# Designing a minibinder against the flagellar assembly factor FliW

The target was FliW, a flagellar assembly factor from Leptospiraceae, and the sequence used may represent one domain of the protein.

Target sequence: MKTLATKAFGTIEIDSGAIYTFSDGLYGFAEETEFALLAGKSDSPFLWLQSTKDEHLAFILIDPRSLISDYTPKTLKSDLEALEIESVDDCRIFTIVTIPQNAPEEMTVNLQGPVLLNDKNRKGRQVISDDDRHGVRMPVLKLMEAGRADSGA

The binding site comprised several strands, their neighboring loops and a helix near the C-terminus, and mixed hydrophobic with charged side chains. The starting design was a 69-residue minibinder with three helices.

Starting sequence: RKRYADMTPEERAEYERLARLAREILRILREDIRESNGGSLSDEEADNIIFFDENDPFFANFLFFFLRQ

Folding the sequences together gives this model.
Amino acid sequence: MKTLATKAFGTIEIDSGAIYTFSDGLYGFAEETEFALLAGKSDSPFLWLQSTKDEHLAFILIDPRSLISDYTPKTLKSDLEALEIESVDDCRIFTIVTIPQNAPEEMTVNLQGPVLLNDKNRKGRQVISDDDRHGVRMPVLKLMEAGRADSGA
Amino acid sequence: RKRYADMTPEERAEYERLARLAREILRILREDIRESNGGSLSDEEADNIIFFDENDPFFANFLFFFLRQ
Repeated sequence: MKTLATKAFGTIEIDSGAIYTFSDGLYGFAEETEFALLAGKSDSPFLWLQSTKDEHLAFILIDPRSLISDYTPKTLKSDLEALEIESVDDCRIFTIVTIPQNAPEEMTVNLQGPVLLNDKNRKGRQVISDDDRHGVRMPVLKLMEAGRADSGA
Repeated sequence: RKRYADMTPEERAEYERLARLAREILRILREDIRESNGGSLSDEEADNIIFFDENDPFFANFLFFFLRQ
């Protein structure tokens, strides 16, 4: 167990196995090389990626397969090598949600820049998916509605 | 951006459905934050954690980088 200071959740105790090393950080946050994956207490598809070094920096994550059931990032071989994996399916796959303050119903998910977590070596990496269907600002709520309609009324 | 008064009935129905779903998601996220902080976090502080602020330099560079790709 490790003690972690967070703005969102206060001071919490986490399993050291929830901590991942991002050797290249995240896009726009290259100096943030260590994050903890935090689940809320609710049974929801949202998780948090919390910087272990900056208590004020966290990202809201969603499992993209909860939105698009066959979502598979189309990554570079160098991304697979950096994570020490043979397939993206060797990782847990998450995507970052952005909720605009003035119009939360327009919240988006970045399907182009998924976060891959390798549980065997505790490496994390944000990769760029080379698939025209994977947009940066995809409408989360419309995707959720479409998934519900397809699975039955 | 279209104002509510200028929407068609179909656009208003979609807006209202999405707004309800957004409120439910926000309730869940705020509840997780409040439970973890024992209720000491202000509404403004919780919202600053949840919402993207396009004037916040931490988020402006991240989104700007992807939009430039």

All structures and effects on binding were computed, and none was tested experimentally. Each round altered the working design, the best obtained so far, and was judged against it. Target residues are identified as such; all others belong to the binder.

## Round 1. Positions 25, 35 and 62

With leucine in place of Ile25, alanine in place of Glu35 and tyrosine in place of Phe62, the modelled interface improved. In helix 1, Leu25 kept isoleucine's contacts with target Phe46 and Met144 but exchanged target Met107 for Pro45. Glu35 had only grazed the target, and alanine made no lasting contact. In helix 3, Phe62 had rested on target Tyr27 and Phe29, whereas Tyr62 lay against target Ile96 and, with a hydroxyl now available, hydrogen-bonded to target Asn110. No single substitution could be credited, and all three entered the working design.

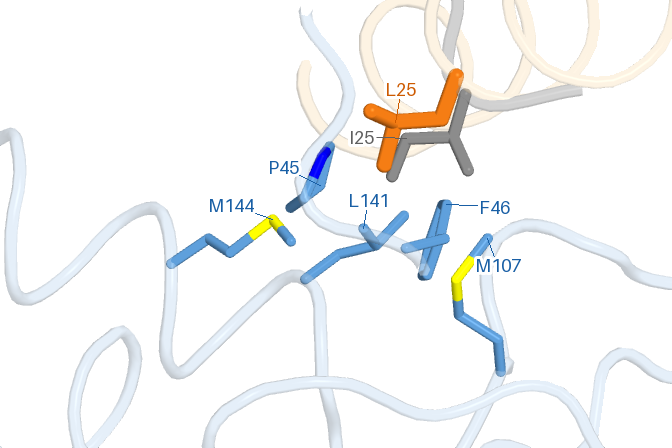
Leucine in place of Ile25 near target Pro45, Phe46, Met107 and Met144, with the old side chain gray, the new one orange and target residues blue. In every panel, a dashed line is a polar contact in that particular model; the description keeps to bonds found in a majority of the models.

## Round 2. Position 37

Arginine in place of Asn37 made the design more likely to bind, by the model. At the end of helix 1, asparagine had hydrogen-bonded to the backbone of target Ala8; arginine reached that of target Lys7 as well. Its length and multiple donors probably suited the loop's carbonyl oxygens. Ser36 also gained a bond to the backbone of target Phe9. Arg37 was carried forward.

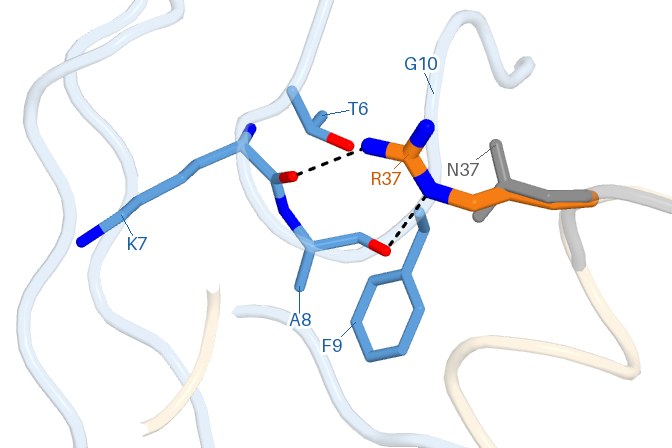
Arginine in place of Asn37 beside target Lys7, Ala8 and Phe9.

## Round 3. Position 69

Arginine in place of the C-terminal Gln69 left the predicted binding essentially unchanged. Glutamine had only brushed target Gln112, and arginine found no regular partner, suggesting that this end contributed little. The working design kept Gln69.

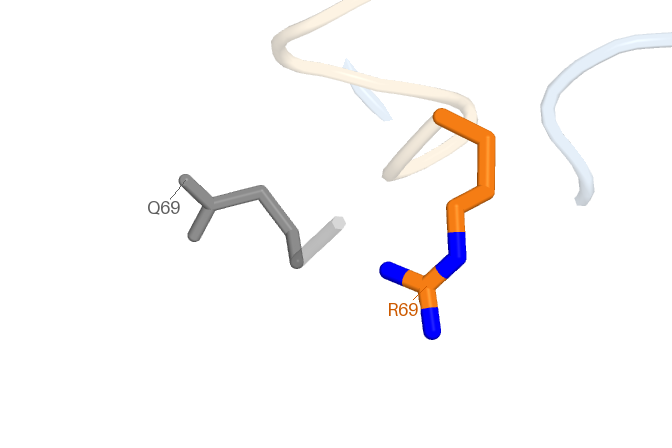
Arginine in place of Gln69, with the old binder laid onto the new pose and no target residue near enough to draw.

## Round 4. Position 29

The calculation strongly disfavored histidine in place of Leu29. Leucine had extended from helix 1 onto target Phe46 and Trp48, but the variant could not be positioned reliably. A polar imidazole probably fitted this aromatic patch poorly, and Leu29 was retained.

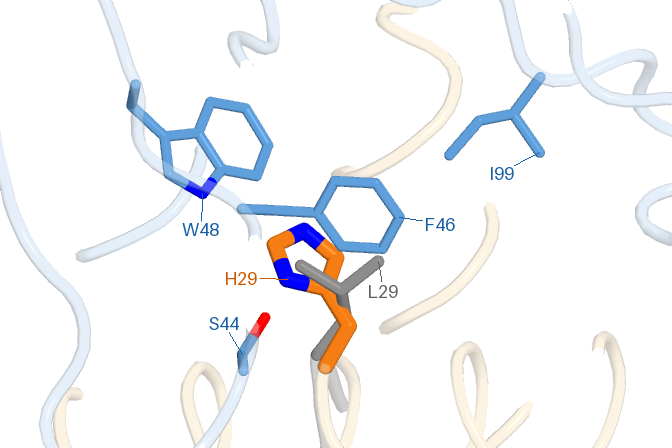
Histidine in place of Leu29 near target Phe46 and Trp48.

## Round 5. Positions 1 and 65

With phenylalanine in place of Arg1 and leucine in place of Phe65, the modelled interface deteriorated sharply. The N-terminal residue still touched target Glu106 but lost its salt bridge there, while Leu65 in helix 3 met target Tyr27 as phenylalanine had. Elsewhere, Leu29 left target Trp48 and Tyr62 lost its hydrogen bond. These changes did not clearly explain so large a decline. Neither substitution was kept.

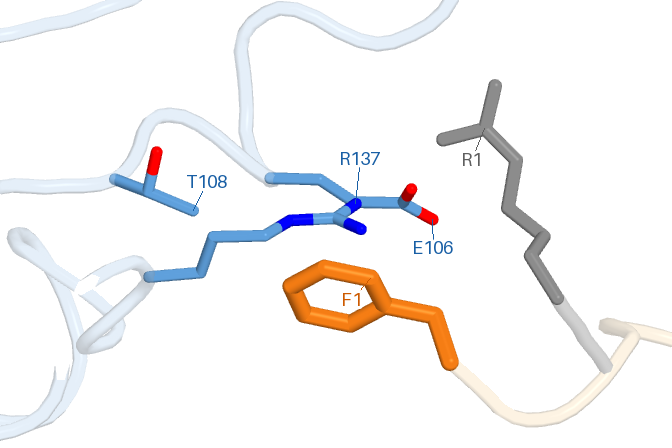
Phenylalanine in place of Arg1 near target Glu106, Thr108 and Arg137, with the old binder laid onto the new pose.

## Round 6. Positions 1, 15 and 37

Isoleucine in place of Arg1, lysine in place of Tyr15 and aspartate in place of Arg37 made binding much less likely, by the model. Lys15 in helix 1 replaced tyrosine's packing against target Glu105 with salt bridges to target Glu105 and Glu106, but positions 1 and 37 both disengaged. Aspartate cannot ordinarily donate hydrogen bonds to backbone carbonyls, which may have contributed, although its effect was not isolated. The variant was discarded.

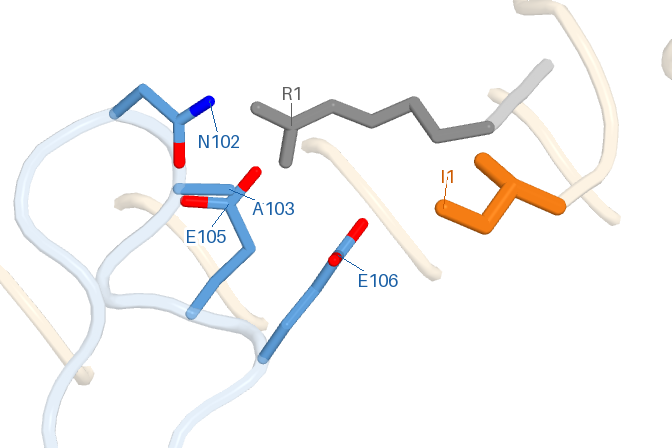
Isoleucine in place of Arg1 near target Ala103, Glu105 and Glu106.

## Round 7. Positions 50, 51 and 54

Glutamate in place of Ile50, tyrosine in place of Phe51 and arginine in place of Glu54 were heavily disfavored by the calculation. No dependable binding arrangement emerged. Ile50, ending helix 2, had lightly touched target Trp48, Ile60 and Ile99; in the following loop, Phe51 had lain against target Ile99 and Gln101, and Glu54 had skirted target Arg137. A charge among hydrophobic residues, or repulsion between arginines, could have been responsible. The working design stood.

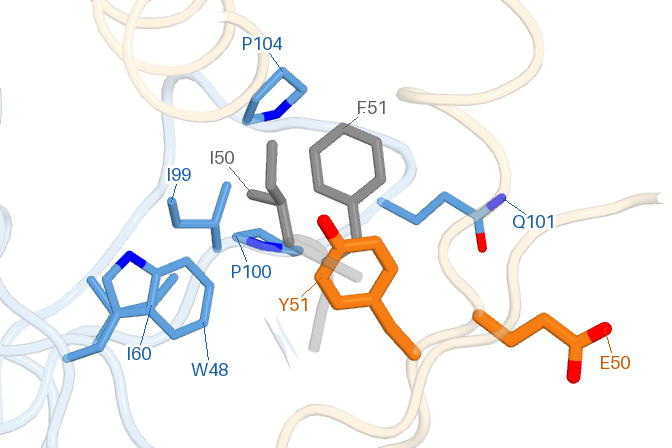
Glutamate in place of Ile50 and tyrosine in place of Phe51 near target Trp48, Ile60, Ile99 and Gln101, with the variant laid onto the earlier pose.

## Round 8. Positions 32, 51 and 58

The modelled interface deteriorated greatly with phenylalanine in place of Asp32, methionine in place of Phe51 and tyrosine in place of Phe58. Asp32 in helix 1 had hydrogen-bonded to target Ser42 and to the backbone of target Lys41 and Ser42. Phenylalanine offered only packing, against target Phe9, Ala39, Gly40 and Phe46. Met51 shifted from target Ile99 toward Pro104, and Tyr58 in helix 3 added a hydrogen bond to target Asp54. The new contacts may have failed to compensate for the lost aspartate network, and none of the substitutions was adopted.

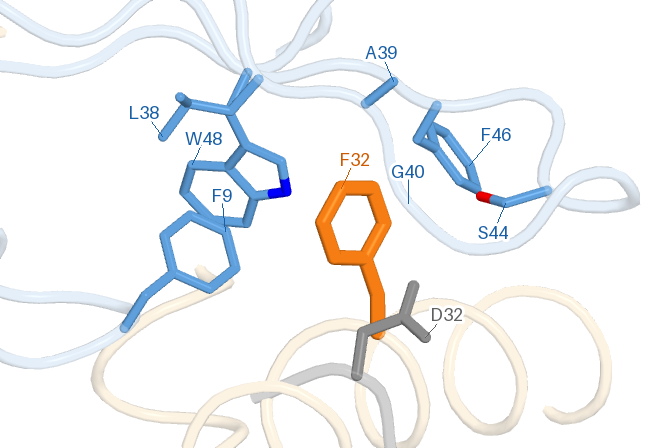
Phenylalanine in place of Asp32 among target Phe9, Ala39, Gly40 and Phe46.

## Round 9. Position 32

Valine in place of Asp32, on its own, left the design far less likely to bind, by the model. Its placement on the target became uncertain. Like phenylalanine, valine has no side-chain acceptor for the loop around target Ser42, which supported the inference that this position needed hydrogen bonding. Asp32 stayed.

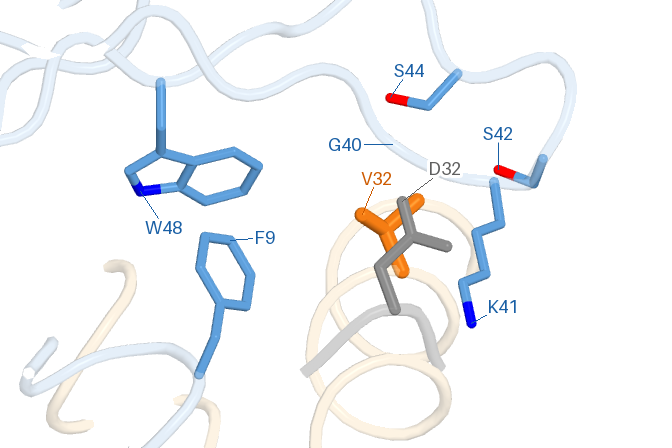
Valine in place of Asp32 beside target Gly40, Lys41 and Ser42.

## Round 10. Positions 52 and 54

The calculation disfavored alanine in place of both Phe52 and Glu54. Ala52 preserved the loop's backbone hydrogen bond to target Ile99 but lost the ring's contact with target Thr98, and position 54 lost its marginal contact with target Arg137. Phe58 also left target Phe29 and Leu57. Reduced packing was a plausible cause, and both original residues were kept.

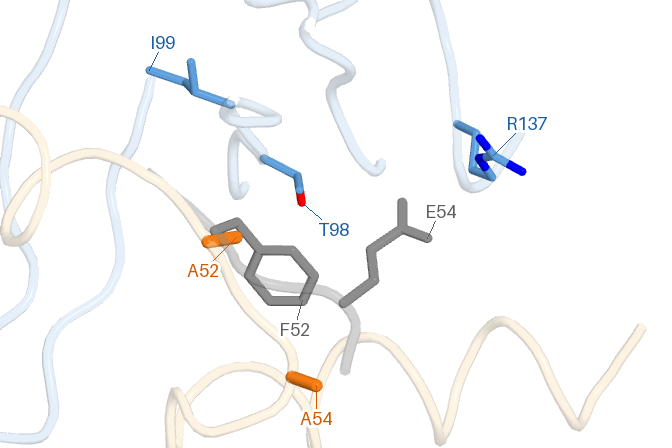
Alanine in place of Phe52 and Glu54 near target Thr98, Ile99 and Arg137.

## Round 11. Positions 25 and 37

Glycine in place of Leu25, together with glutamine in place of Arg37, made the design much less likely to bind, by the model. No reliable complex was obtained. Glycine removed the side chain covering target Pro45, Phe46 and Met144 and may have destabilized helix 1, while glutamine lacked arginine's reach toward the backbone of target Lys7 and Ala8. Either could have mattered, and both were rejected.

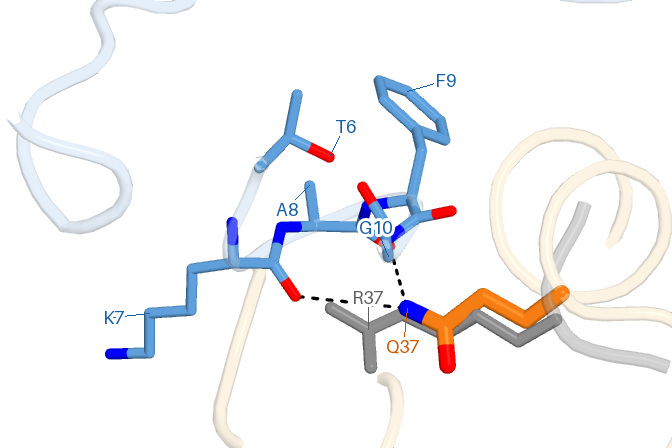
Glutamine in place of Arg37 beside target Lys7, Ala8 and Phe9.

## Round 12. Positions 1, 49 and 59

With serine in place of Arg1, alanine in place of Ile49 and methionine in place of Phe59, the modelled interface was about as good as before. Ala49 in helix 2 still touched target Lys7 and Ala8. Ser1 lost the salt bridge to target Glu106, Met59 in helix 3 lost contact with the target's own Phe59, and Tyr62 lost its hydrogen bond. These interactions therefore appeared dispensable in this combination, though Arg37 gained some packing. The working design was unchanged.

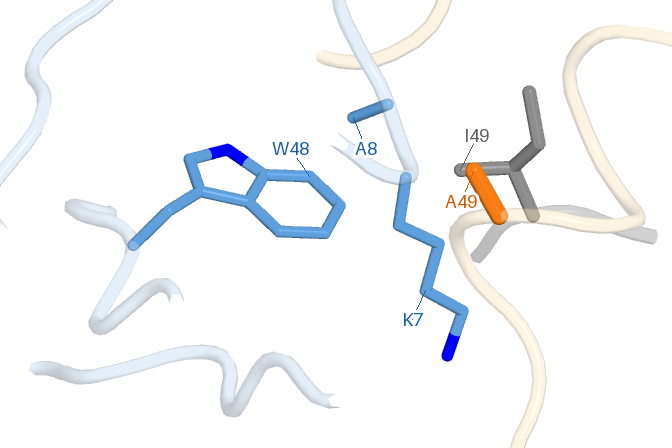
Alanine in place of Ile49 near target Lys7, Ala8 and Trp48.

## Round 13. Positions 18, 36 and 62

Phenylalanine in place of Leu18, threonine in place of Ser36 and arginine in place of Tyr62 were strongly disfavored by the calculation. In helix 1, Phe18 kept leucine's contacts with target Leu141 and Lys142 and added target Glu145, whereas Thr36 touched target Phe9 without serine's hydrogen bond. Arg62 left target Ile96 and Asn110 for Gly28 and Phe29. Placing a charge beside this largely nonpolar surface may have been costly, but the causes could not be separated. The variant was set aside.

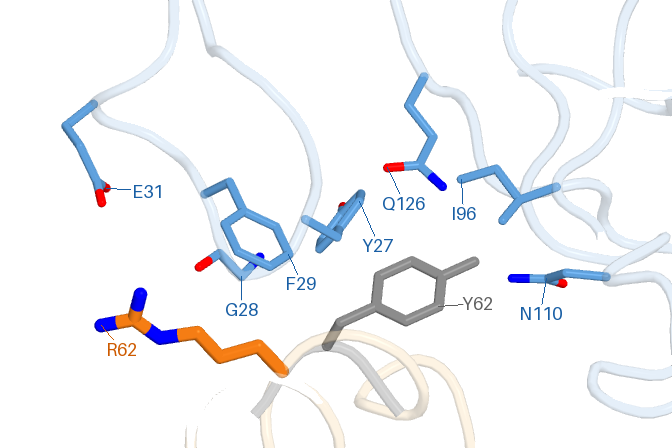
Arginine in place of Tyr62 near target Gly28, Phe29, Ile96 and Asn110.

## Round 14. Positions 15 and 49

Binding became far less likely, by the model, with asparagine in place of Tyr15 and tyrosine in place of Ile49. The shorter Asn15 scarcely reached target Glu105, on which the ring had rested. Tyr49 still met target Lys7 and Ala8, but both Ile33's packing and Arg37's hydrogen bond at target Ala8 disappeared, perhaps through crowding. Neither substitution was carried forward.

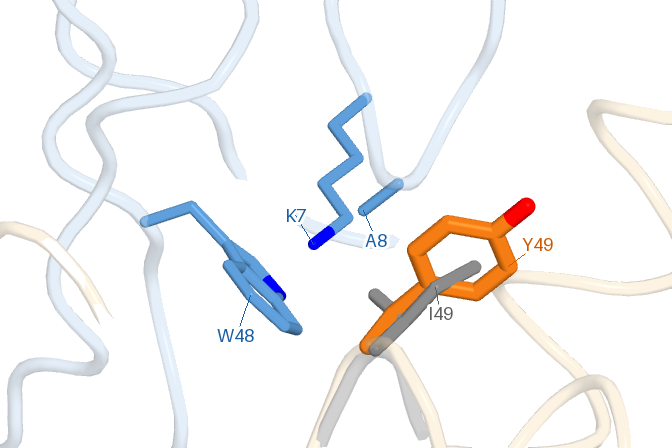
Tyrosine in place of Ile49 near target Lys7, Ala8 and Trp48.

## Round 15. Positions 58 and 68

Lysine in place of Phe58 and asparagine in place of Arg68 improved the modelled interface. Lys58 retained contact with target Phe29 and formed a salt bridge with target Asp54, while Phe59 took over the contact with target Leu57. Lysine's hydrocarbon stem and charged tip plausibly suited this boundary between nonpolar and acidic surface. Position 68, in the tail, made no persistent contact before or after, although an indirect effect remained possible. Both substitutions joined the working design.

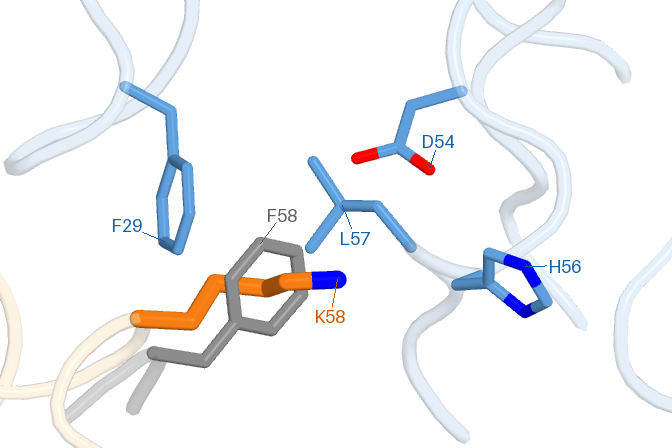
Lysine in place of Phe58 near target Phe29, Asp54 and Leu57.

## Round 16. Position 33

Glutamate in place of Ile33 was severely disfavored by the calculation. Isoleucine in helix 1 had covered target Ala8, and the variant had no trustworthy placement. Burying a carboxylate against this nonpolar side chain was probably unfavorable, and Ile33 was retained.

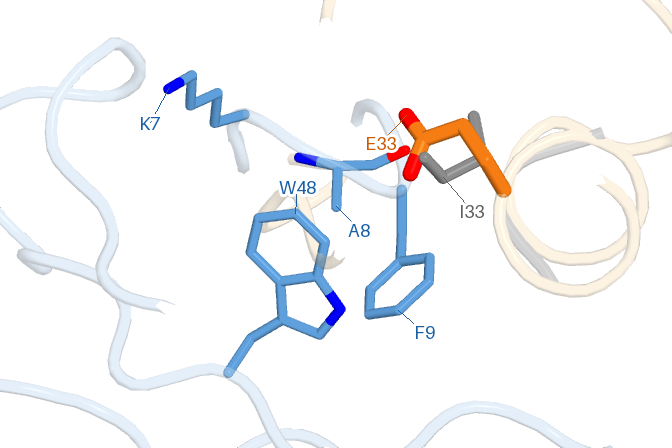
Glutamate in place of Ile33 near target Ala8, Phe9 and Trp48, with the variant laid onto the earlier pose.

## The final design and the preferences of FliW

The best design came from round 15 and carried Leu25, Ala35, Arg37, Lys58, Tyr62 and Asn68. Its interface was confidently predicted, and by the model it was far more likely to bind than the starting design.

Final sequence: RKRYADMTPEERAEYERLARLARELLRILREDIRASRGGSLSDEEADNIIFFDENDPKFANYLFFFLNQ

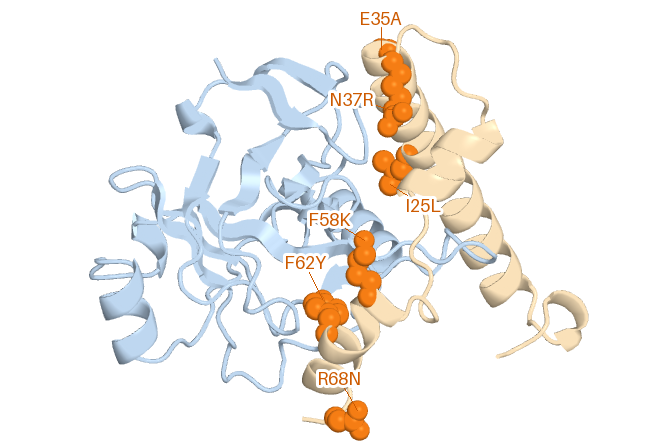
The final complex, with FliW pale blue, the binder pale orange and the side chains that differ from the start as orange spheres.

The predictions favored a hydrophobic face on helix 1, with Leu29 against target Phe46 and Trp48, Ile33 against target Ala8 and, less directly established, Leu25 against target Phe46 and Met144. Beside this face, they favored an acceptor, Asp32, at the target Ser42 loop and a long donor, Arg37, at the backbone of target Lys7 and Ala8.

Combined substitutions suggested keeping aromatic residues at 15, 51, 52 and 62, a compact side chain at 49 and lysine at 58 near target Asp54. Phe66 packed broadly around target Tyr27 and Val136 but was never varied. Positions 1, 59 and 69 tolerated at least one replacement.

The clearest changes to avoid, according to the calculations, were polar or charged side chains at 29 and 33 and hydrophobic ones at 32. New contacts elsewhere did not rescue variants that had lost the hydrogen bonds at 32 or 37.